Pli1 is an E3 SUMO-protein ligase from the fission yeast Schizosaccharomyces pombe. The site addressed here consisted of a short helix, its flanking loops, a neighbouring loop rich in proline and glycine, and two strand residues.

Target sequence: YSRPFAPVVHSRIRFRKSPFYDILEQFNAPFVVPACVGTRNTISFSFHVTPPALSKLLNDPKQYRVYLFSTPSETIGFGNCLMEFPTPQMELRINNQVAHANYRRLKGKPGTTNPADITDLVSKYAGPPGNNVVIYYMNSTKSYSVVVCFVKVY

Starting antibody Fv: VH: EVQLVESGGGLVQPGGSLRLSCAASGFTFSDYYIHWVRQAPGKGLEWVAYITPYSGYTRYADSVKGRFTISADTSKNTAYLQMNSLRAEDTAVYYCARWRYRAFDIWGQGTLVTVSS VL: DIQMTQSPSSLSASVGDRVTITCRASQSISSYVAWYQQKPGKAPKLLIYKASSLQSGVPSRFSGSRSGTDFTLTISSLQPEDFATYYCQQYDNLPYTFGQGTKVEIK

Modelled complex:
């Protein structure tokens, strides 16, 4: 038994390995989406694409993608995190454009939700402003941690 | 004509400071990462830092982290490298170079920084 | 950090010779390697990007290739203006790193 005296801040989330992609880089520190029951909430954050990632996205867009991941905040310290969106009652926007993703878990089982492929909505320039993520949601009973990652797809 | 021009190099004592400028022309400055790369006399090339000029995201090589600060002024199409707590091993020609997806395709002519007592 | 080990450190060759310079990455990387030419007192000039793609305006005698972690710059028929130092660079990950350089001298 250990009792934390201060919150542990995790800079990286370690997701369960997938045969369909490798996570190469995490662009942002885990962003907390607070629980929200009976009301609607809107929350936002930004990320930028690093120079090597941008080169790969522009040169090899079939192999390299940008995925948005989410997992319950309580689990991020343990590794082997499962992909799970806060609620099926949500909308994700990247640079003011709606992202299309399946937020629903298959048969309610954890780890059955795919990350959101947001590649086509991400800025392909170093220029203005960084990439903006807006999450509109309601009826999330837990806090979730969200990261945008650079991936290689197989 | 696409161009990068460095300025601000010179002789400085250890522990001193110097600010380099990288003026861009002939291209849309905000579309590119701007990097600094240095070359010690008679030596190879070392990546130093980059900036996204409009949004201000930066990253630094470990050898300069905490001592150097890269910045940009998009109204002047100019990037800057503020170098503090200079050491003899910082003696080099400093190049700025642009980056989007094809390696460093445009470089400035370089500006020499000499750190010597 | 990814180290790029370049060989040879120098070479002498005659005009018309085929010249080969090799760079080895310290770990597995993709094809994101560039080659630069640098003449004395000048900035580097991009020759090859993505291991084998020729930069616009670069003579076709320059070519690049990859085999595993080995990357090769080839000059098919050396010309007098090719006297320079050549550097490889990986841009697979930050920090970007360069080979130590190969000085090419014309006999």
């Amino acid at each position: 038994y250990s009792r934390p005296f201060a919150p542990v801040v995790h800079s990286r989330i370690r997701f369960r390995k997938s045969p369909f992609y490798d996570i190469l880089e995490q662009f942002n520190a885990p962003f907390v989406v607070p629980a929200c029951v009976g009301t609607r909430n809107t929350i936002s954050f930004s990320f930028h694409v690093t120079p090597p990632a941008l080169s790969k996205l522009l040169n090899d867009p079939k192999q390299y993608r940008v995925y948005l991941f989410s997992t319950p905040s309580e689990t991020i310290g343990f590794g082997n995190c499962l992909m799970e969106f806060p609620t099926p009652q949500m909308e994700l926007r990247i640079n003011n454009q709606v992202a299309h993703a399946n937020y629903r878990r298959l048969k309610g089982k954890p780890g059955t939700t795919n990350p959101a492929d947001i590649t086509d909505l991400v800025s392909k320039y170093a220029g203005p402003p960084g990439n903006n993520v807006v999450i509109y949601y309601m009826n999330s009973t837990k806090s979730y941690s969200v990261v945008v990652c650079f991936v290689k797809v197989y | 004509e696409v161009q990068l021009v460095e300025s601000g190099g010179g002789l400085v004592q250890p522990g001193g400071s110097l600010r380099l400028s990288c003026a861009a022309s002939g291209f849309t400055f905000s579309d590119y990462y701007i990097h600094w790369v240095r070359q010690a006399p008679g030596k190879g090339l070392e990546w130093v830092a980059y900036i996204t000029p409009y949004s201000g995201y930066t990253r630094y090589a470990d050898s300069v982290k905490g001592r150097f600060t890269i910045s940009a002024d998009t109204s002047k199409n100019t990037a800057y490298l503020q170098m503090n707590s200079l050491r003899a091993e910082d003696t080099a020609v400093y190049y700025c170079a642009r980056w989007r997806y094809r390696a460093f395709d445009i470089w400035g002519q370089g500006t020499l920084v000499t750190v010597s007592s | 950090d990814i180290q790029m080990t370049q060989s040879p450190s120098s070479l002498s060759a005659s005009v018309g010779d085929r010249v080969t310079i090799t760079c080895r990455a310290s770990q597995s990387i993709s094809s994101y390697v560039a080659w630069y030419q640098q003449k004395p007192g000048k900035a580097p000039k991009l020759l090859i990007y993505k291991a084998s793609s020729l930069q616009s305006g670069v003579p076709s005698r320059f070519s690049g290739s990859r085999s595993g972690t080995d990357f090769t710059l080839t000059i098919s028929s050396l010309q007098p203006e090719d006297f320079a130092t050549y550097y490889c660079q990986q841009y697979d990950n930050l920090p970007y790193t360069f080979g130590q350089g190969t000085k090419v001298e014309i006999k």

All structures and binding effects described here were computed, and none was measured. Binder residues carry H: for the heavy chain or L: for the light, numbered sequentially along each; target residues have no prefix. Each candidate was built on and compared with the working design, the best one so far.

## Candidate 1

When H:I34M, H:R100S and H:R102N were introduced, predicted binding held steady. H:R100 had rested against L58 and Y125 and hydrogen-bonded to the K124 backbone, all of which the short serine gave up. H:N102 gained a hydrogen bond to N59, perhaps compensating, while H:M34 made no lasting contact.

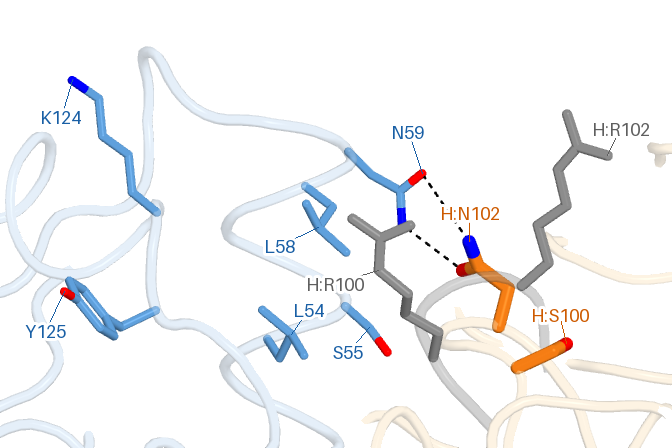
H:R100S and H:R102N near L58, N59, K124 and Y125, with old side chains gray, new ones orange and target residues blue. Only one of the repeated predictions is pictured each time, with dashes for its possible hydrogen bonds; only those that persist from model to model count as bonds in the text.

## Candidate 2

H:R100G with L:K50Y left predicted affinity about as it was. Glycine surrendered the arginine's contacts and only grazed L54 and A126. The tyrosine lay against N59 as lysine had, but replaced the salt bridge to D60 with a hydrogen bond.

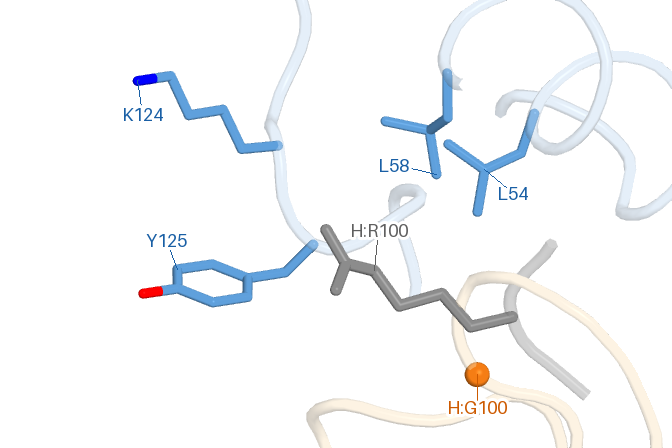
H:R100G with L54, L58, K124 and Y125.

## Candidate 3

H:R102D outperformed the working design in the prediction and was kept. Arginine had made no stable contact, and aspartate only brushed S55 and N59, although neighbouring H:Y101 gained packing against L54. Less positive charge may have suited this loop, but the direct contacts did not explain the gain.

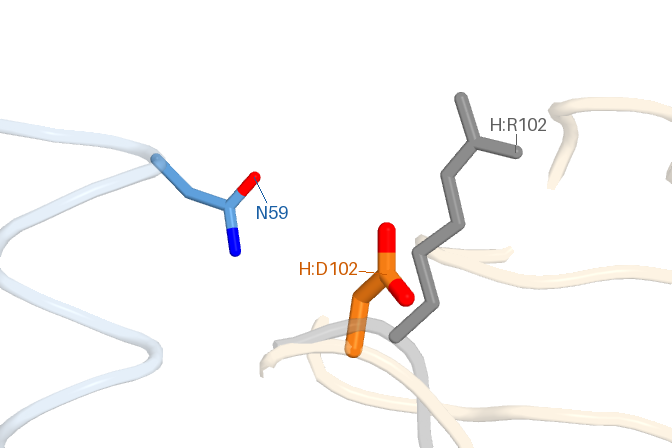
H:R102D beside N59.

## Candidate 4

With H:R100S and H:D102N, binding was expected to be essentially untouched. By now H:R100 had no persistent contact for serine to lose. Asparagine's amide hydrogen-bonded to N59, without an evident net advantage.

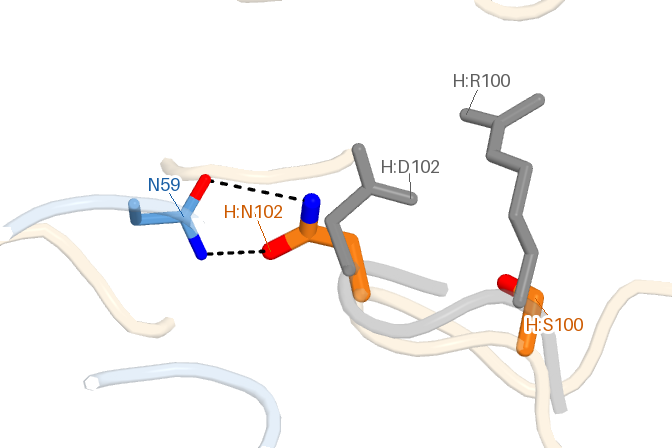
H:D102N and H:R100S with N59.

## Candidate 5

Introducing H:T52I and H:D102R gave far looser predicted binding. H:T52 had sat lightly against H48 and A126, but the mutant could not be placed reliably on the target. The bulkier, nonpolar isoleucine may have fitted poorly, though the return of arginine also undid an earlier gain.

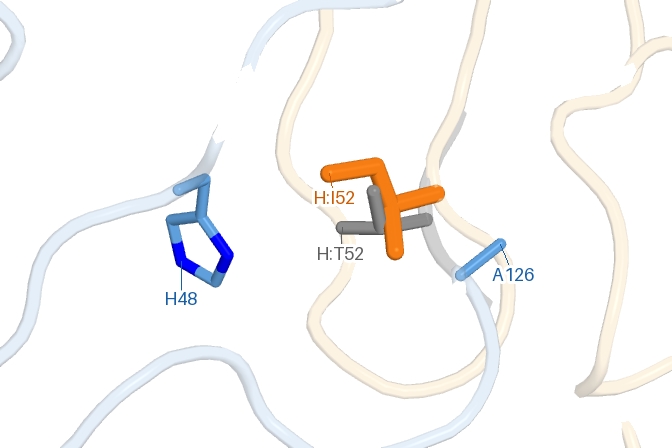
H:T52I with H48 and A126.

## Candidate 6

H:Y57W with H:D102R weakened predicted affinity. Tryptophan covered S46, F47 and H48 but lost the tyrosine's hydrogen bonds to the S46 and F47 backbone. The missing hydroxyl, the restored arginine or both could have been responsible.

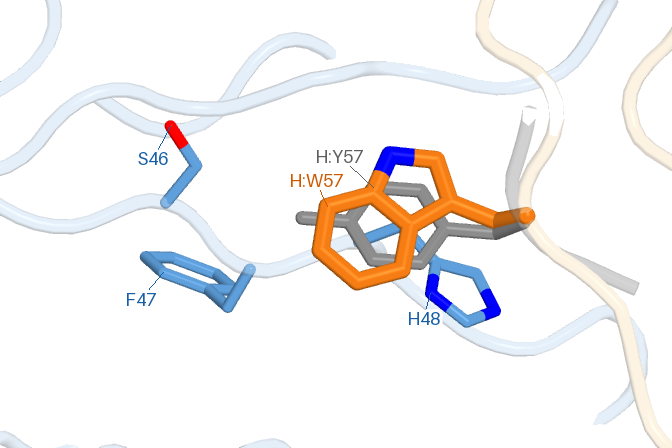
H:Y57W with S46, F47 and H48.

## Candidate 7

The pair H:D31M and H:Y57N roughly matched the working design in modelled binding. Methionine settled against Y125 and P128, where aspartate had only skimmed the loop. Asparagine kept contact with H48 and hydrogen-bonded to it, but let go of S46 and F47, so gains and losses may have cancelled.

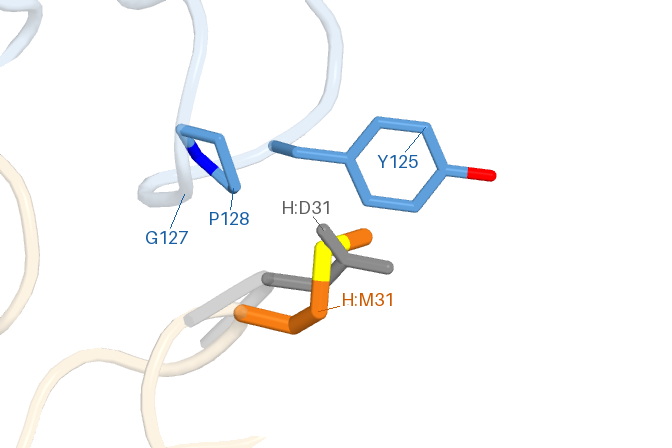
H:D31M with Y125, G127 and P128.

## Candidate 8

With H:R100S, H:D102N and L:N93D, binding was predicted to improve, and all three were carried forward. H:N102 again hydrogen-bonded to N59, H:S100 stayed out of contact, and L:K50 regained its salt bridge with D60. Only L:N93D distinguished this from candidate 4, so it made the difference in this setting. Both it and its predecessor merely grazed P52, suggesting an indirect, perhaps electrostatic, effect.

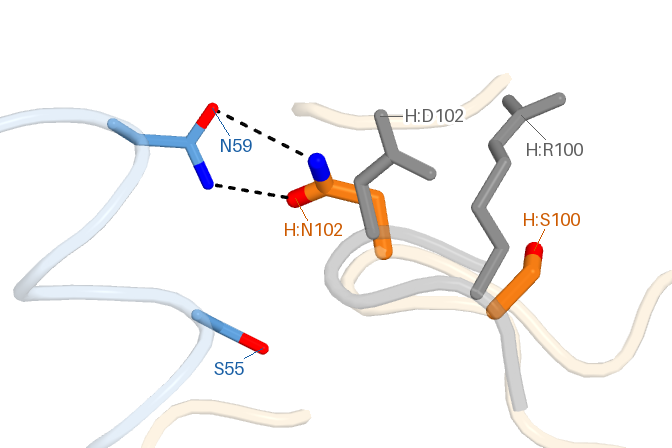
H:D102N and H:R100S with S55 and N59.

## Candidate 9

When L:S30N and L:K50R went in, modelled binding loosened slightly. Asparagine just reached D60 and Y64, where serine had made no regular contact. Arginine added a hydrogen bond to N59 but lost the lysine's salt bridge to D60, possibly a poor trade here.

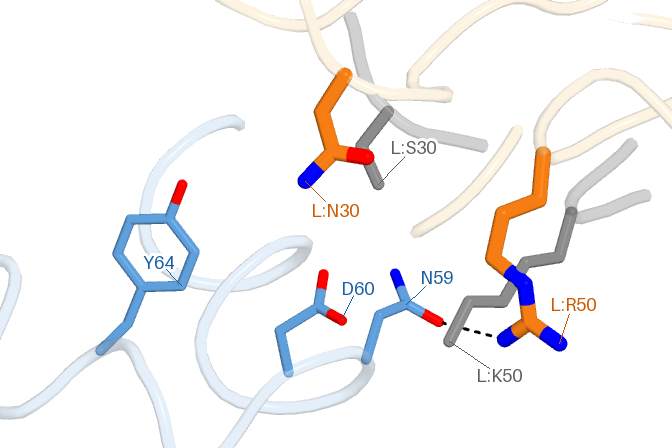
L:K50R and L:S30N with N59, D60 and Y64.

## Candidate 10

H:S55T left computed affinity much the same. Serine's hydrogen bond to the P128 backbone gave way to a faint contact between threonine and H48. New packing of H:Y50 and H:T52 against H48, and of H:Y54 against G130, may have balanced losses that included the salt bridge to D60.

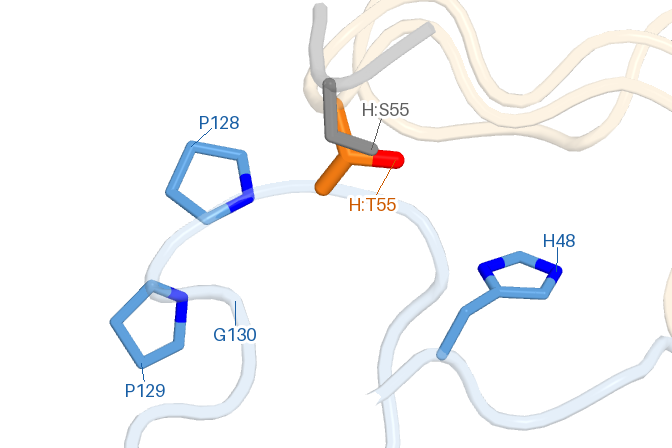
H:S55T with H48, P128, P129 and G130.

## Candidate 11

H:W99N came out about level with the working design in the prediction. Tryptophan had only brushed P51 and S55, and asparagine touched P51 and A126 just as lightly. The large ring apparently contributed little at this stage.

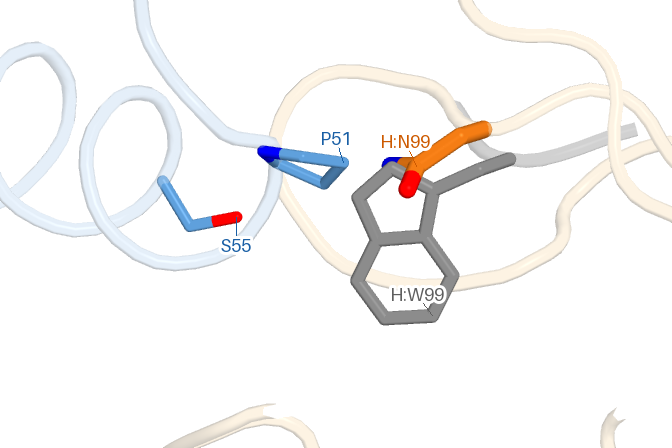
H:W99N with P51 and S55.

## Candidate 12

With L:S28D and L:S31N, binding was expected to stay about the same. Neither position engaged the target before or after. Elsewhere, L:Y32 gained packing against S55 and N59, while L:K50 lost its salt bridge.

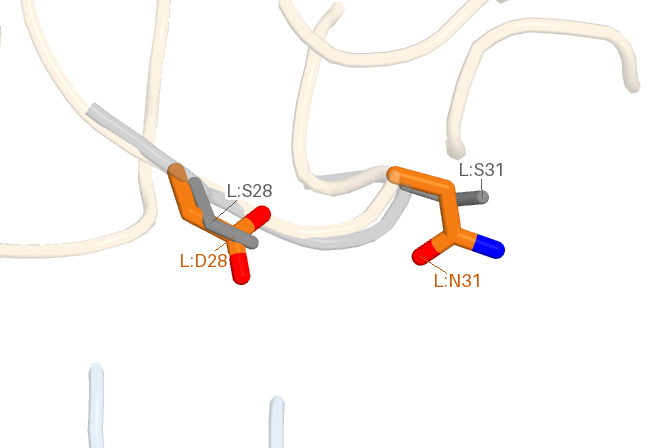
L:S28D and L:S31N, with no target residue close enough to draw.

## Candidate 13

Introducing L:S28D alone tightened predicted binding slightly, and it joined the working design. Like serine, aspartate made no steady contact, so its effect was presumably indirect. L:Y32 again closed onto S55 and N59, and without L:S31N the salt bridge to D60 survived.

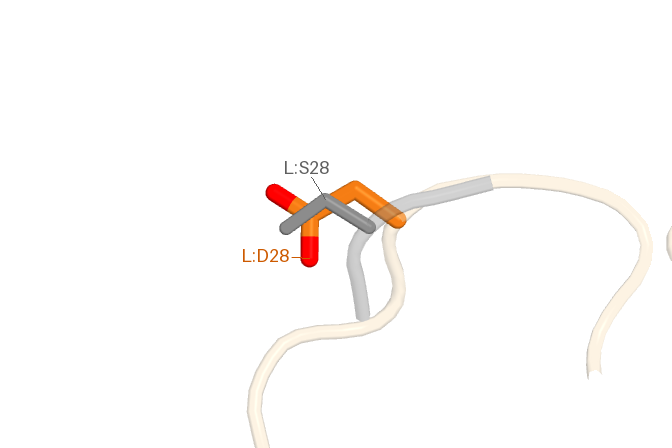
L:S28D, with no target residue close enough to draw.

## Candidate 14

L:D28S with L:Y96F weakened computed affinity. Phenylalanine preserved the ring's packing against P51 and P52, while L:Y32 lost its recent gains. Since the reversion undid only a slight benefit, removing the tyrosine hydroxyl may also have mattered, although it had formed no hydrogen bond to the target.

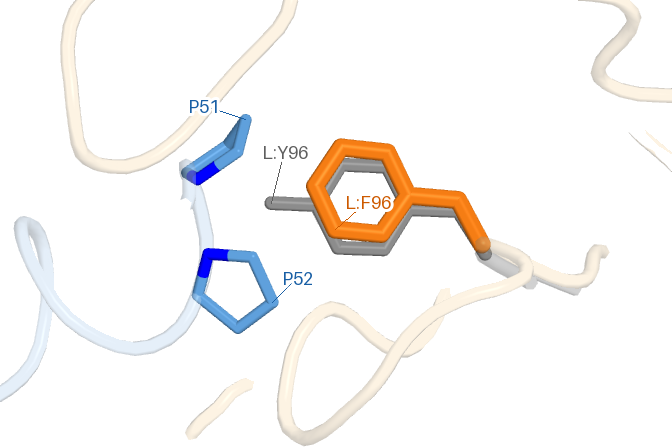
L:Y96F with P51 and P52.

## Candidate 15

The set H:S55T, L:S30N and L:K50R beat the working design in predicted binding and was adopted. H:T55 grazed H48 instead of G130, L:N30 skimmed D60, Q63 and Y64, and L:R50 exchanged the D60 salt bridge for a hydrogen bond to N59. H:Y101 also gained a hydrogen bond to the A126 backbone. These mutations had been slightly harmful or neutral in candidates 9 and 10, so their value seemed to depend on one another or on the newly present L:D28.

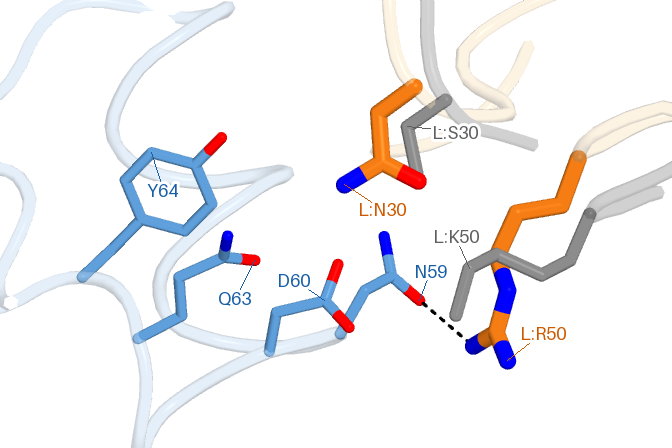
L:K50R and L:S30N with N59, D60, Q63 and Y64.

## Candidate 16

With H:T52S and L:S31N, binding was predicted to suffer. Threonine had packed against H48, whereas serine, one methyl group smaller, scarcely reached it. That was a plausible cause, but L:S31N, though out of contact, could not be excluded.

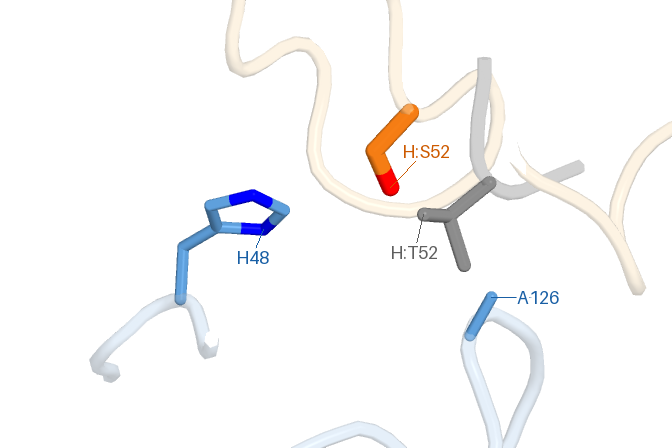
H:T52S with H48 and A126.

## Candidate 17

When H:Y50W and L:Y91W were introduced, modelled binding became far looser. H:W50 stayed against P51 but lost the hydrogen bond to H48, while L:W91 extended its packing from S55 to N59. H:Y33 lost its hold on the V49 backbone and L54, suggesting that one or both larger rings disturbed the central fit.

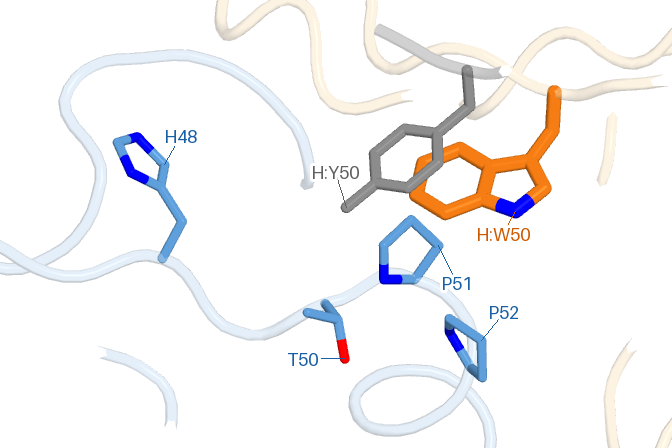
H:Y50W with H48, T50, P51 and P52.

## The final design

Candidate 15 was the best overall, with far better predicted binding than the start. It carried H:S55T, H:R100S, H:R102N, L:S28D, L:S30N, L:K50R and L:N93D, and its interface was modelled with confidence.

Final sequence: VH: EVQLVESGGGLVQPGGSLRLSCAASGFTFSDYYIHWVRQAPGKGLEWVAYITPYTGYTRYADSVKGRFTISADTSKNTAYLQMNSLRAEDTAVYYCARWSYNAFDIWGQGTLVTVSS VL: DIQMTQSPSSLSASVGDRVTITCRASQDINSYVAWYQQKPGKAPKLLIYRASSLQSGVPSRFSGSRSGTDFTLTISSLQPEDFATYYCQQYDDLPYTFGQGTKVEIK

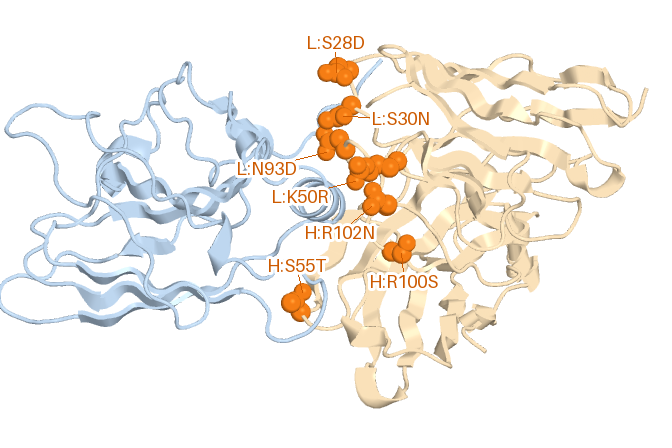
The final complex, with the target pale blue, the binder pale orange and side chains that differ from the start as orange spheres.

The predictions favored an interface built largely of tyrosines, which combine a flat packing surface with a hydrogen-bonding hydroxyl. H:Y33 and H:Y50 covered P51 while bonding to the V49 backbone and H48, respectively. L:Y96 and L:L94 covered P52, and H:Y101, L:Y91 and L:Y32 lined the rest of the helix. H:Y54 lay along G127 to G130, and H:T52 and H:Y57 met H48.

Around this core, the favored design offered polar partners: H:N102 and L:R50 for N59, H:D31 for Y125, and salt bridges from L:D92 to K56 and H:R59 to E25. Several interface positions were never varied, so their importance rested on modelled contacts alone. Aspartate was also favored at L:93 and, slightly, at L:28, despite little or no contact, while H:99 and H:100 tolerated smaller side chains.

The predictions disfavored combinations that replaced H:T52 with isoleucine or serine, restored H:R102, or turned interface tyrosines into tryptophan or phenylalanine, although none of those losses was traced to a single mutation. Overall, they favored preserving the tyrosine core and adjusting the polar and charged residues around it.